Q: What surface does the binder cover on this target, a DUF995 domain-containing protein from Pseudomonadota?

Target: MFRRKTWIVRVLFAVLPVSAIAEPLPNGAKTPTPAQVISAYKGKTAIWDEGCKGGIYFGSNSQARAWCGQESESLGAGEWTVDDYGRMCHNLTWYWPNNGRAGSSPGERSCIQHVADRFGGIWRSYPGETEWWPIKGDTSLVRGYTYREQVMATKRKLGI

Starting binder: MTEEEELFEELGFSPRMRRRFRRYQKRMERSSSGPSSLSVRFIMALFVADNFPGFQFLRRRRRR

Structure prediction before any mutation:
């Protein structure tokens, strides 16, 4: 007589997409310190899901590095800064392959506004918008330099 | 409707953002070391990458 105790524990590893809803200014919102905003971005990659398959890395020493896999693989290089008023700004120059040379064009300086909630959570709002988006739980902002190899490979192709 | 106008509608660009894109596009076209033959879609992808880190743009579109 076979005793079968087969407990198949099916752990459905459901990776639910983070669905953040734009919200009004959180209660008790304060201007974050530069350190709070830096901590929200430094050493992380913001992954793009539409428009450009790639992302932007926020590195040490104010370095910003981006890679875009659309049509003609491209490299964005520049800086990111944080001011005393909760703004993080970045400005990239874009480079792409052009018949054995690098095409290039300066990007636009872009600033994102931030507030801290009463728990120290950081929220961001796009220029000209009144809605706020929490950074906590945002799966598009991941720890690490996600596209480092693609950036380096593109640099080699461009000779820069 | 042009491809540029379709992209503006798809991405929900305000009139202010449309003006910013056109200025960005002119800079790309005047690049001293690059060709001006890049597609509107490619230029738009770089512009969006410059201005919208991460998924915030998609979340905003869900609120329509």
């Amino acid at each position: 007589m076979f005793r079968r105790k087969t407990w198949i524990v099916r752990v459905l590893f459901a990776v639910l997409p983070v669905s953040a809803i734009a919200e009004p200014l959180p209660n008790g919102a304060k201007t974050p310190t530069p350190a709070q905003v830096i901590s929200a971005y430094k050493g992380k990659t913001a992954i793009w899901d539409e428009g450009c398959k790639g992302g932007i890395y926020f590195g040490s020493n104010s370095q910003a590095r981006a890679w875009c896999g659309q049509e003609s693989e491209s490299l964005g290089a520049g800086e990111w800064t944080v001011d005393d008023y909760g703004r993080m700004c970045h400005n990239l120059t874009w480079y792409w392959p052009n018949n054995g040379r690098a095409g290039s064009s300066p990007g636009e300086r872009s600033c994102i506004q931030h507030v801290a909630d009463r728990f120290g959570g950081i929220w961001r709002s796009y220029p000209g918008e009144t809605e706020w988006w929490p950074i906590k739980g945002d799966t598009s902002l991941v720890r690490g330099y996600t596209y480092r190899e693609q950036v380096m490979a593109t640099k080699r192709k461009l000779g820069i | 409707m042009t491809e540029e106008e379709e992209l503006f509608e798809e991405l929900g660009f305000s009139p202010r953002m449309r003006r910013r894109f056109r200025r960005y596009q002119k800079r790309m076209e005047r690049s001293s070391s690059g060709p001006s033959s890049l597609s509107v879609r490619f230029i738009m992808a770089l512009f969006v990458a410059d201005n919208f880190p991460g998924f915030q743009f998609l979340r905003r579109r869900r609120r329509r």

A: It covers strands and adjoining loops that carry the target's aromatic Trp48, Trp94, Trp96, Tyr126 and Trp133, interspersed with the acidic Glu50, Glu108, Glu129 and Asp138. The binder lies across them mainly with its third helix. All structures and binding effects here are computed, and none is measured. Each step changes the binder and is compared with the parent sequence, the best design so far.

Q: What happens with Phe47 to Asn, Gln56 to Lys, Arg60 to Lys and Arg61 to Lys?

A: Predicted binding is greatly reduced, and no reliable complex emerges. In the parent, Gln56 hydrogen-bonds to target Asp138, while the arginines form salt bridges with target Glu129 and Glu50. Lysine keeps arginine's charge but may not reproduce its geometry, though no single change can be blamed.

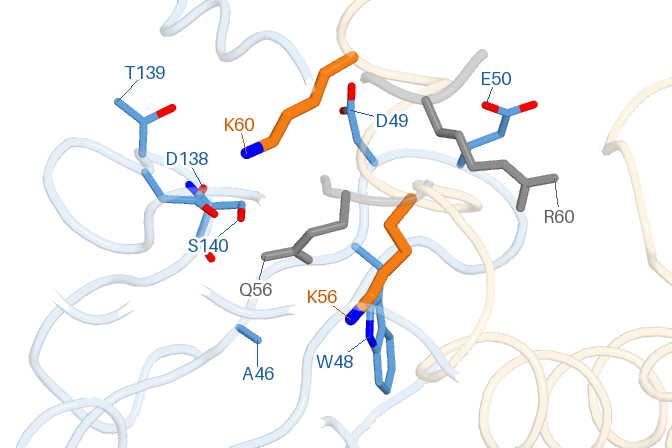
Gln56 to Lys and Arg60 to Lys, overlaid on the parent pose near target Glu50 and Asp138, with old side chains gray, new ones orange and target residues blue. Throughout, dashed lines are the polar contacts of just the one model drawn; the text counts only contacts that most of the models share.

Q: What about Arg20 to Trp, Phe52 to Met, Arg59 to Ser and Arg62 to Trp?

A: This variant is predicted to bind far worse, with no dependable placement. Arg20 had paired with target Glu108, and Phe52 and Arg59 had rested on target Tyr126 and Trp133, respectively. Removing several positive charges may be costly on this acidic surface.

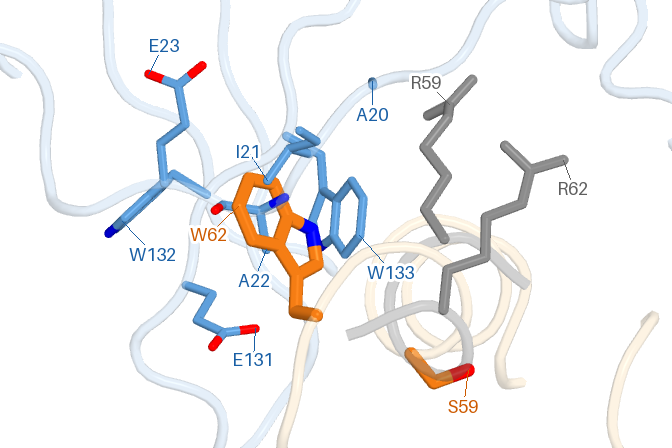
Arg59 to Ser and Arg62 to Trp, overlaid on the parent pose near target Ala20 and Trp133.

Q: And Asp50 to Trp alone?

A: It is predicted to be severely damaging, leaving the binder's position uncertain. Asp50 hydrogen-bonds to target Trp94 and the backbone of target Glu108. A bulky indole probably cannot fit there or accept those bonds.

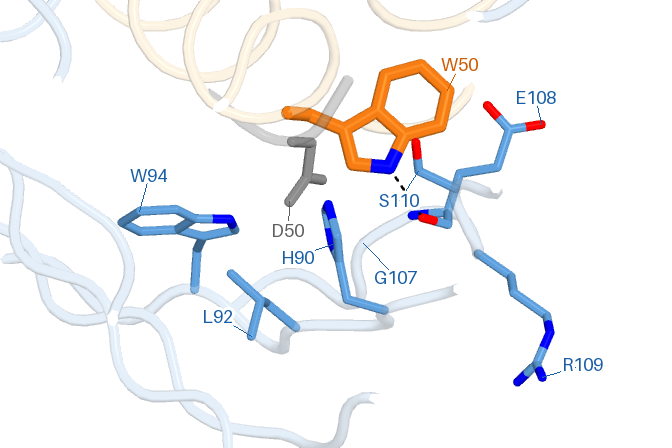
Asp50 to Trp, with target His90, Trp94 and Glu108.

Q: What does Gly54 to Leu do?

A: It is predicted to boost binding greatly and is carried forward. Glycine only grazed the target, whereas leucine packs against target Tyr126. The binder shifts, bringing its Tyr24 onto target Glu108 and moving its Glu10 away from the like-charged target Glu50. Leucine plausibly adds hydrophobic contact and steadies the third helix.

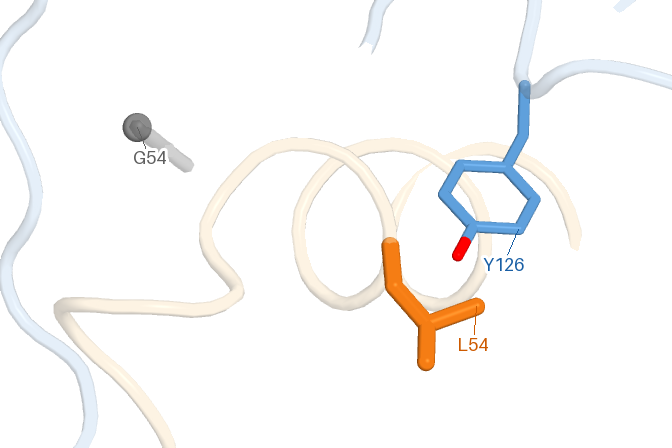
Gly54 to Leu beside target Tyr126, with the old binder overlaid on the new pose.

Q: How do Leu46 to Lys and Arg64 to Glu fare?

A: Together they are predicted to be neutral, so the parent stays. Lys46 still packs on target Cys68 and Trp94, trading contact with Trp96 for hydrogen bonds to Ser74 and the Ser72 backbone. At the binder's tip, the salt bridge to target Glu131 disappears. Gains and losses may cancel.

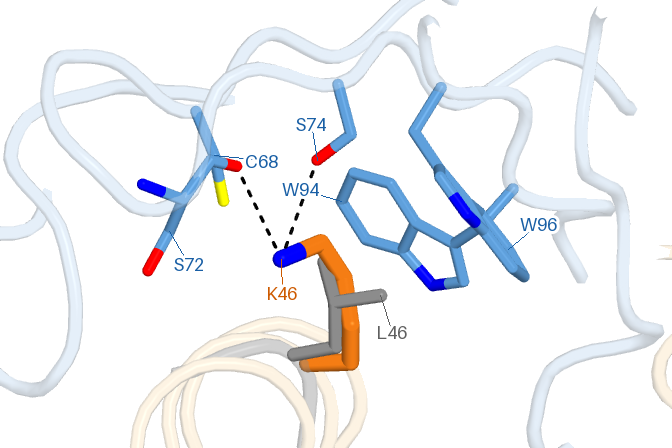
Leu46 to Lys among target Cys68, Ser72, Ser74, Trp94 and Trp96.

Q: And Phe55 to Pro with Arg60 to Glu?

A: Predicted binding is reduced. Pro55 reaches target Tyr126 and Trp133, but Glu60 gives up the arginine's packing on Trp133 and its salt bridge to target Asp138. Proline may also distort the helix, though this step cannot separate the effects.

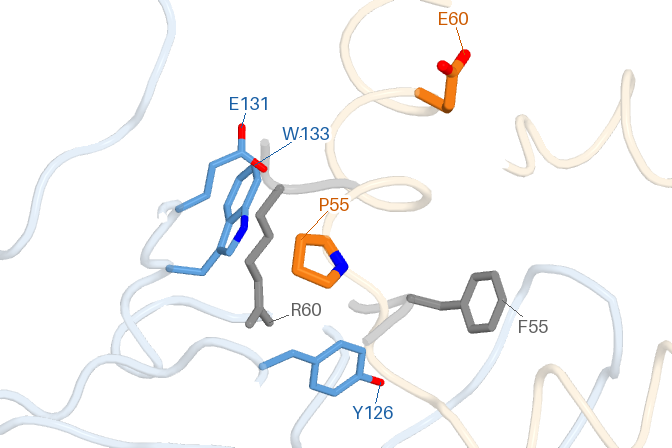
Arg60 to Glu and Phe55 to Pro near target Tyr126 and Trp133, with the old binder overlaid on the new pose.

Q: What if Arg60 to Glu comes with Ser31 to Thr?

A: The pair is predicted to be beneficial and enters the parent sequence. Where serine made only glancing contact, Thr31 hydrogen-bonds to target Ser105 and packs on Pro106, and binder Ser33 gains hydrogen bonds to target Ser104. Glu60 loses the bridge to target Asp138 but stays on Trp133 and removes a positive charge beside Arg124. Neither change earns sole credit, but proline becomes the likelier culprit in the previous step.

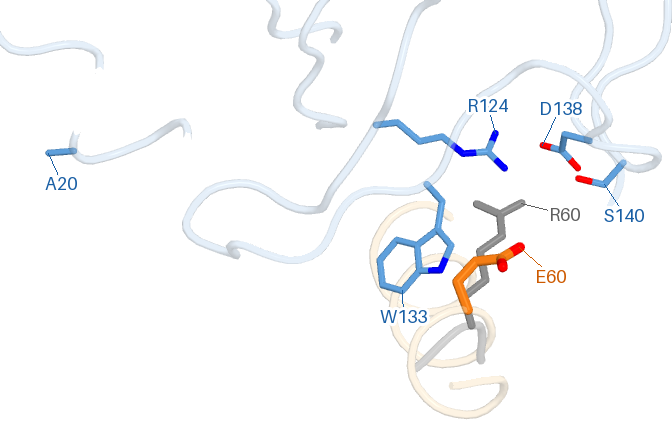
Arg60 to Glu near target Arg124, Trp133 and Asp138.

Q: What comes of Phe52 to Tyr?

A: Predicted binding is essentially unchanged, and the parent stays. The ring keeps target Ala46 and Trp48 but leaves target Ile56, Phe58, His90 and Ile112. The contacts do not explain why that costs so little.

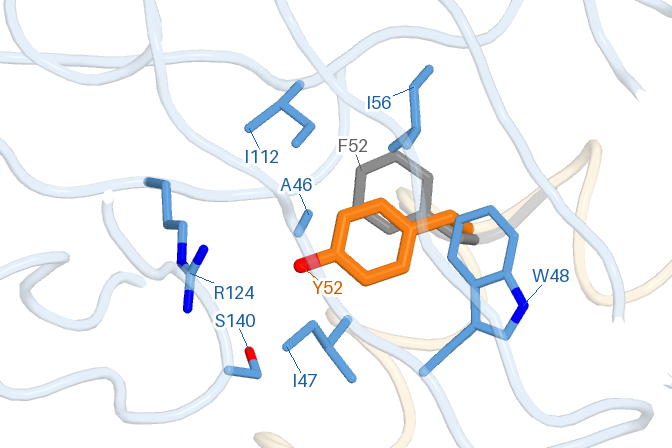
Phe52 to Tyr near target Ala46, Trp48, Ile56 and Ile112.

Q: And Ser33 to Thr?

A: It is predicted to be tolerated, with no gain to carry forward. Threonine preserves this loop's hydrogen bonds to target Ser104, as expected when the hydroxyl is retained.

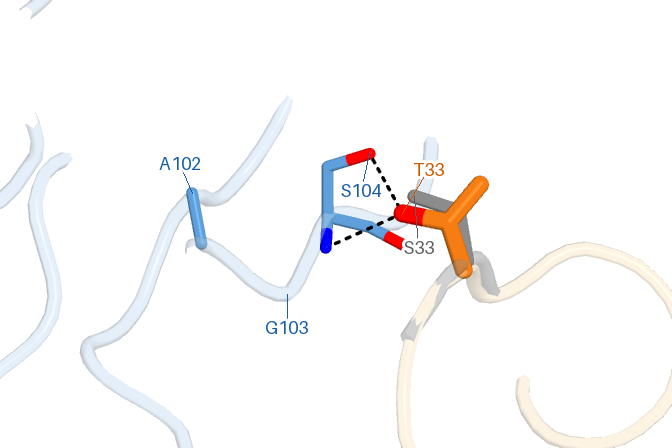
Ser33 to Thr beside target Gly103 and Ser104.

Q: What about Pro35 to Asp, in the same loop?

A: It is predicted to be neutral and is not kept. Proline rests on target Asn98, which aspartate only brushes, suggesting that this contact contributes little.

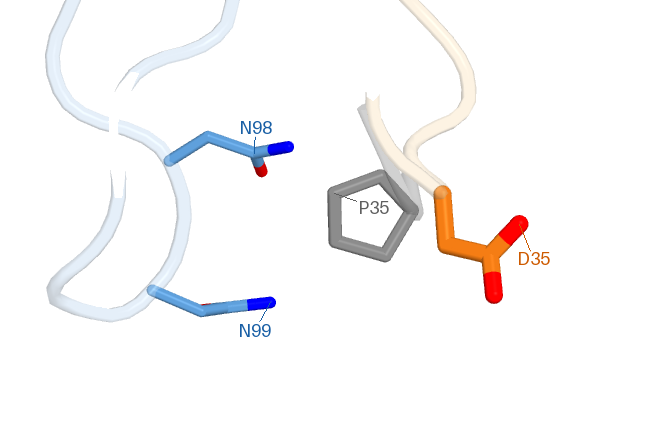
Pro35 to Asp near target Asn98 and Asn99.

Q: What is the effect of Gln56 to Arg?

A: It is predicted to diminish binding. Arginine forms a salt bridge with target Asp138, which glutamine only skims in this parent, but binder Pro53 loses its packing on target His90 and Ser110. The longer side chain may unseat the neighbouring helix turn.

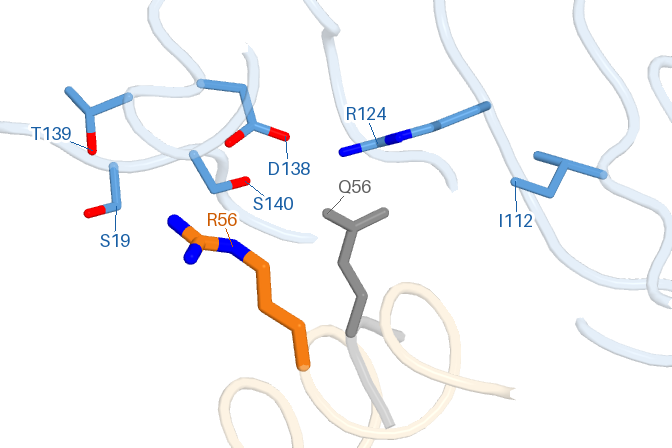
Gln56 to Arg near target Arg124, Asp138 and Ser140.

Q: How about Phe52 to Asn, Leu54 to Ile, Phe55 to Tyr and Arg64 to Gln?

A: The combination is predicted to bind worse. Ile54 still meets target Tyr126, and Tyr55 gains a hydrogen bond to target Glu50. However, Asn52 keeps only target Trp48 from the phenylalanine's broad patch, and binder Pro53 leaves target His90. Lost packing may be responsible, but no change is isolated.

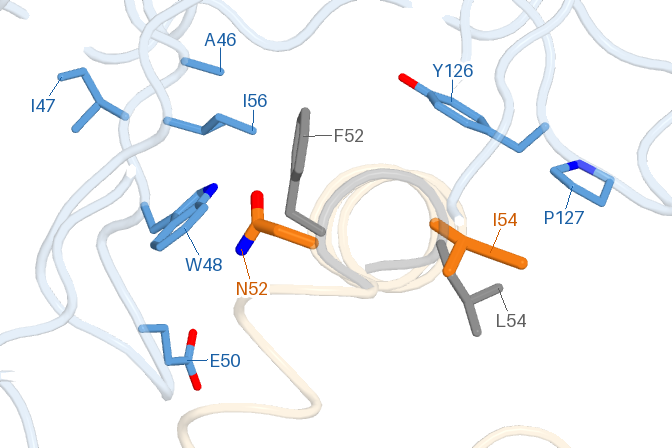
Phe52 to Asn and Leu54 to Ile near target Trp48, Ile56 and Tyr126.

Q: And Arg64 to Tyr?

A: Predicted binding is sharply reduced, with no trustworthy pose. The terminal arginine only lightly touches target Glu131, and glutamate was tolerated here in an earlier pair, so the contacts do not explain this loss.

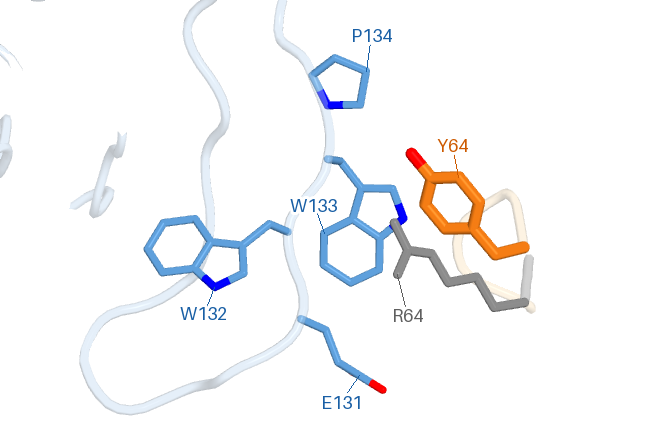
Arg64 to Tyr, overlaid on the parent pose near target Glu131 and Trp133.

Q: What follows from Met28 to Phe, Ser33 to Thr, Phe52 to Tyr and Phe55 to Tyr?

A: Predicted binding is improved, and all are carried forward. Phe28 takes over methionine's packing on target Trp96 and Ser105, and Thr33 holds target Ser104 as before. Tyr52 packs less widely but hydrogen-bonds to target Asp49, while Tyr55 packs on and hydrogen-bonds to target Glu50. Binder Arg16, Arg59 and Glu60 gain salt bridges to target Glu129, Asp49 and Arg124, respectively. Hydroxyls plausibly suit this acidic loop, but Tyr52 was neutral alone and Tyr55 appeared in a losing set, so credit belongs to the combination.

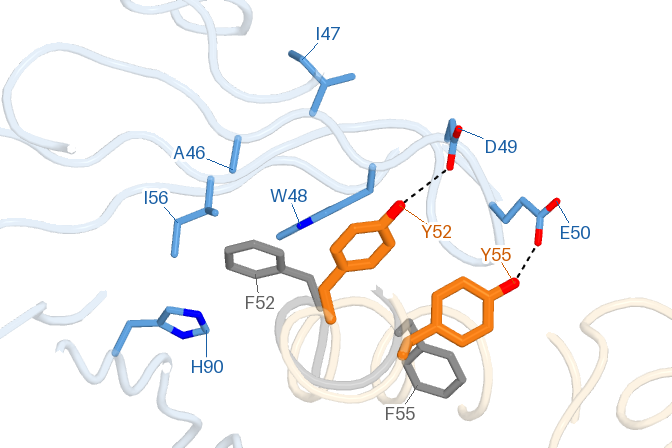
Phe52 to Tyr and Phe55 to Tyr near target Trp48, Asp49 and Glu50.

Q: What about Phe28 to Tyr with Phe57 to Lys?

A: They are predicted to be strongly deleterious. Tyr28 keeps the same partners. Phe57 had packed against target Tyr126, Glu129, Glu131 and Trp133, and lysine retains only Trp133. Losing that ring is the likelier cause, though it is not tested alone.

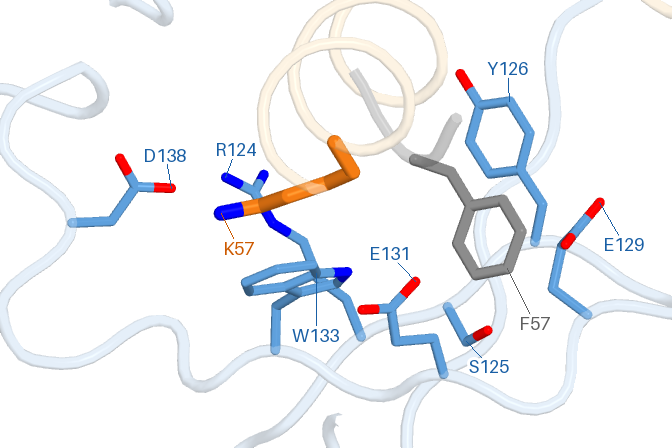
Phe57 to Lys near target Tyr126, Glu129, Glu131 and Trp133.

Q: And Leu46 to Lys by itself?

A: This variant is predicted to bind worse. Lysine again keeps target Cys68 and Trp94 and hydrogen-bonds to Ser72 and Ser74, but binder Tyr52 and Glu60 lose their links to target Asp49 and Arg124. Here and in the earlier neutral pair, the new bonds bring no net gain, perhaps because partly burying a charge offsets them.

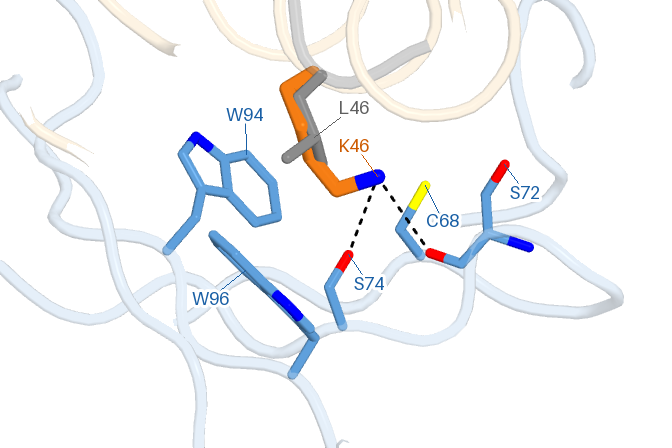
Leu46 to Lys with target Cys68, Ser72, Ser74 and Trp94.

Q: Which design is best overall?

A: The one combining Met28 to Phe, Ser31 to Thr, Ser33 to Thr, Phe52 to Tyr, Gly54 to Leu, Phe55 to Tyr and Arg60 to Glu. It is predicted to bind far better than the start, with a confidently modelled interface.

Its sequence is: MTEEEELFEELGFSPRMRRRFRRYQKRFERTSTGPSSLSVRFIMALFVADNYPLYQFLRERRRR

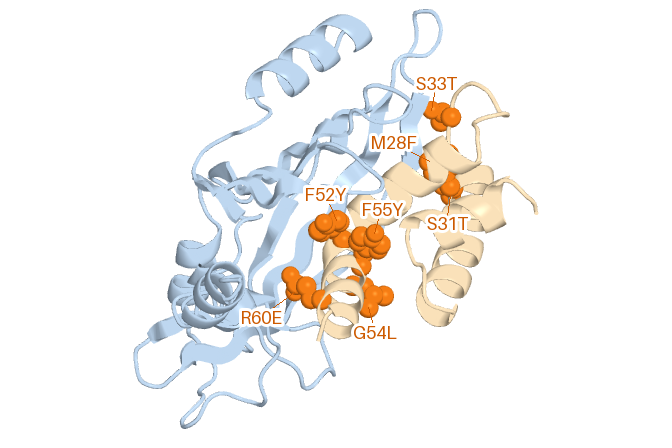
The whole final complex, with the target pale blue, the binder pale orange and side chains that differ from the start as orange spheres.

Q: So what does this target want from a binder?

A: The predictions favor a helix that lays nonpolar side chains on the target's aromatic residues: binder Leu54 on Tyr126, the clearest single gain, Phe57 on Tyr126 and Trp133, Leu46 on Trp94, and Pro53 on His90 and Ile112. Among them, binder position 50 suits a small hydrogen-bond acceptor such as aspartate.

Around that core, the best model has binder Phe28 on target Trp96, threonines at 31 and 33 along target Ser104 to Pro106, and tyrosines at 52 and 55 against target Asp49 and Glu50. Binder arginines meet the acidic loops, while Glu60 faces target Arg124.

The predictions disfavor tryptophan at binder position 50, arginine at 56, tyrosine at 64 and lysine at 46, and less certainly proline at 55 and lysine at 57. A new salt bridge or hydrogen bond is not expected to help if it displaces existing contacts.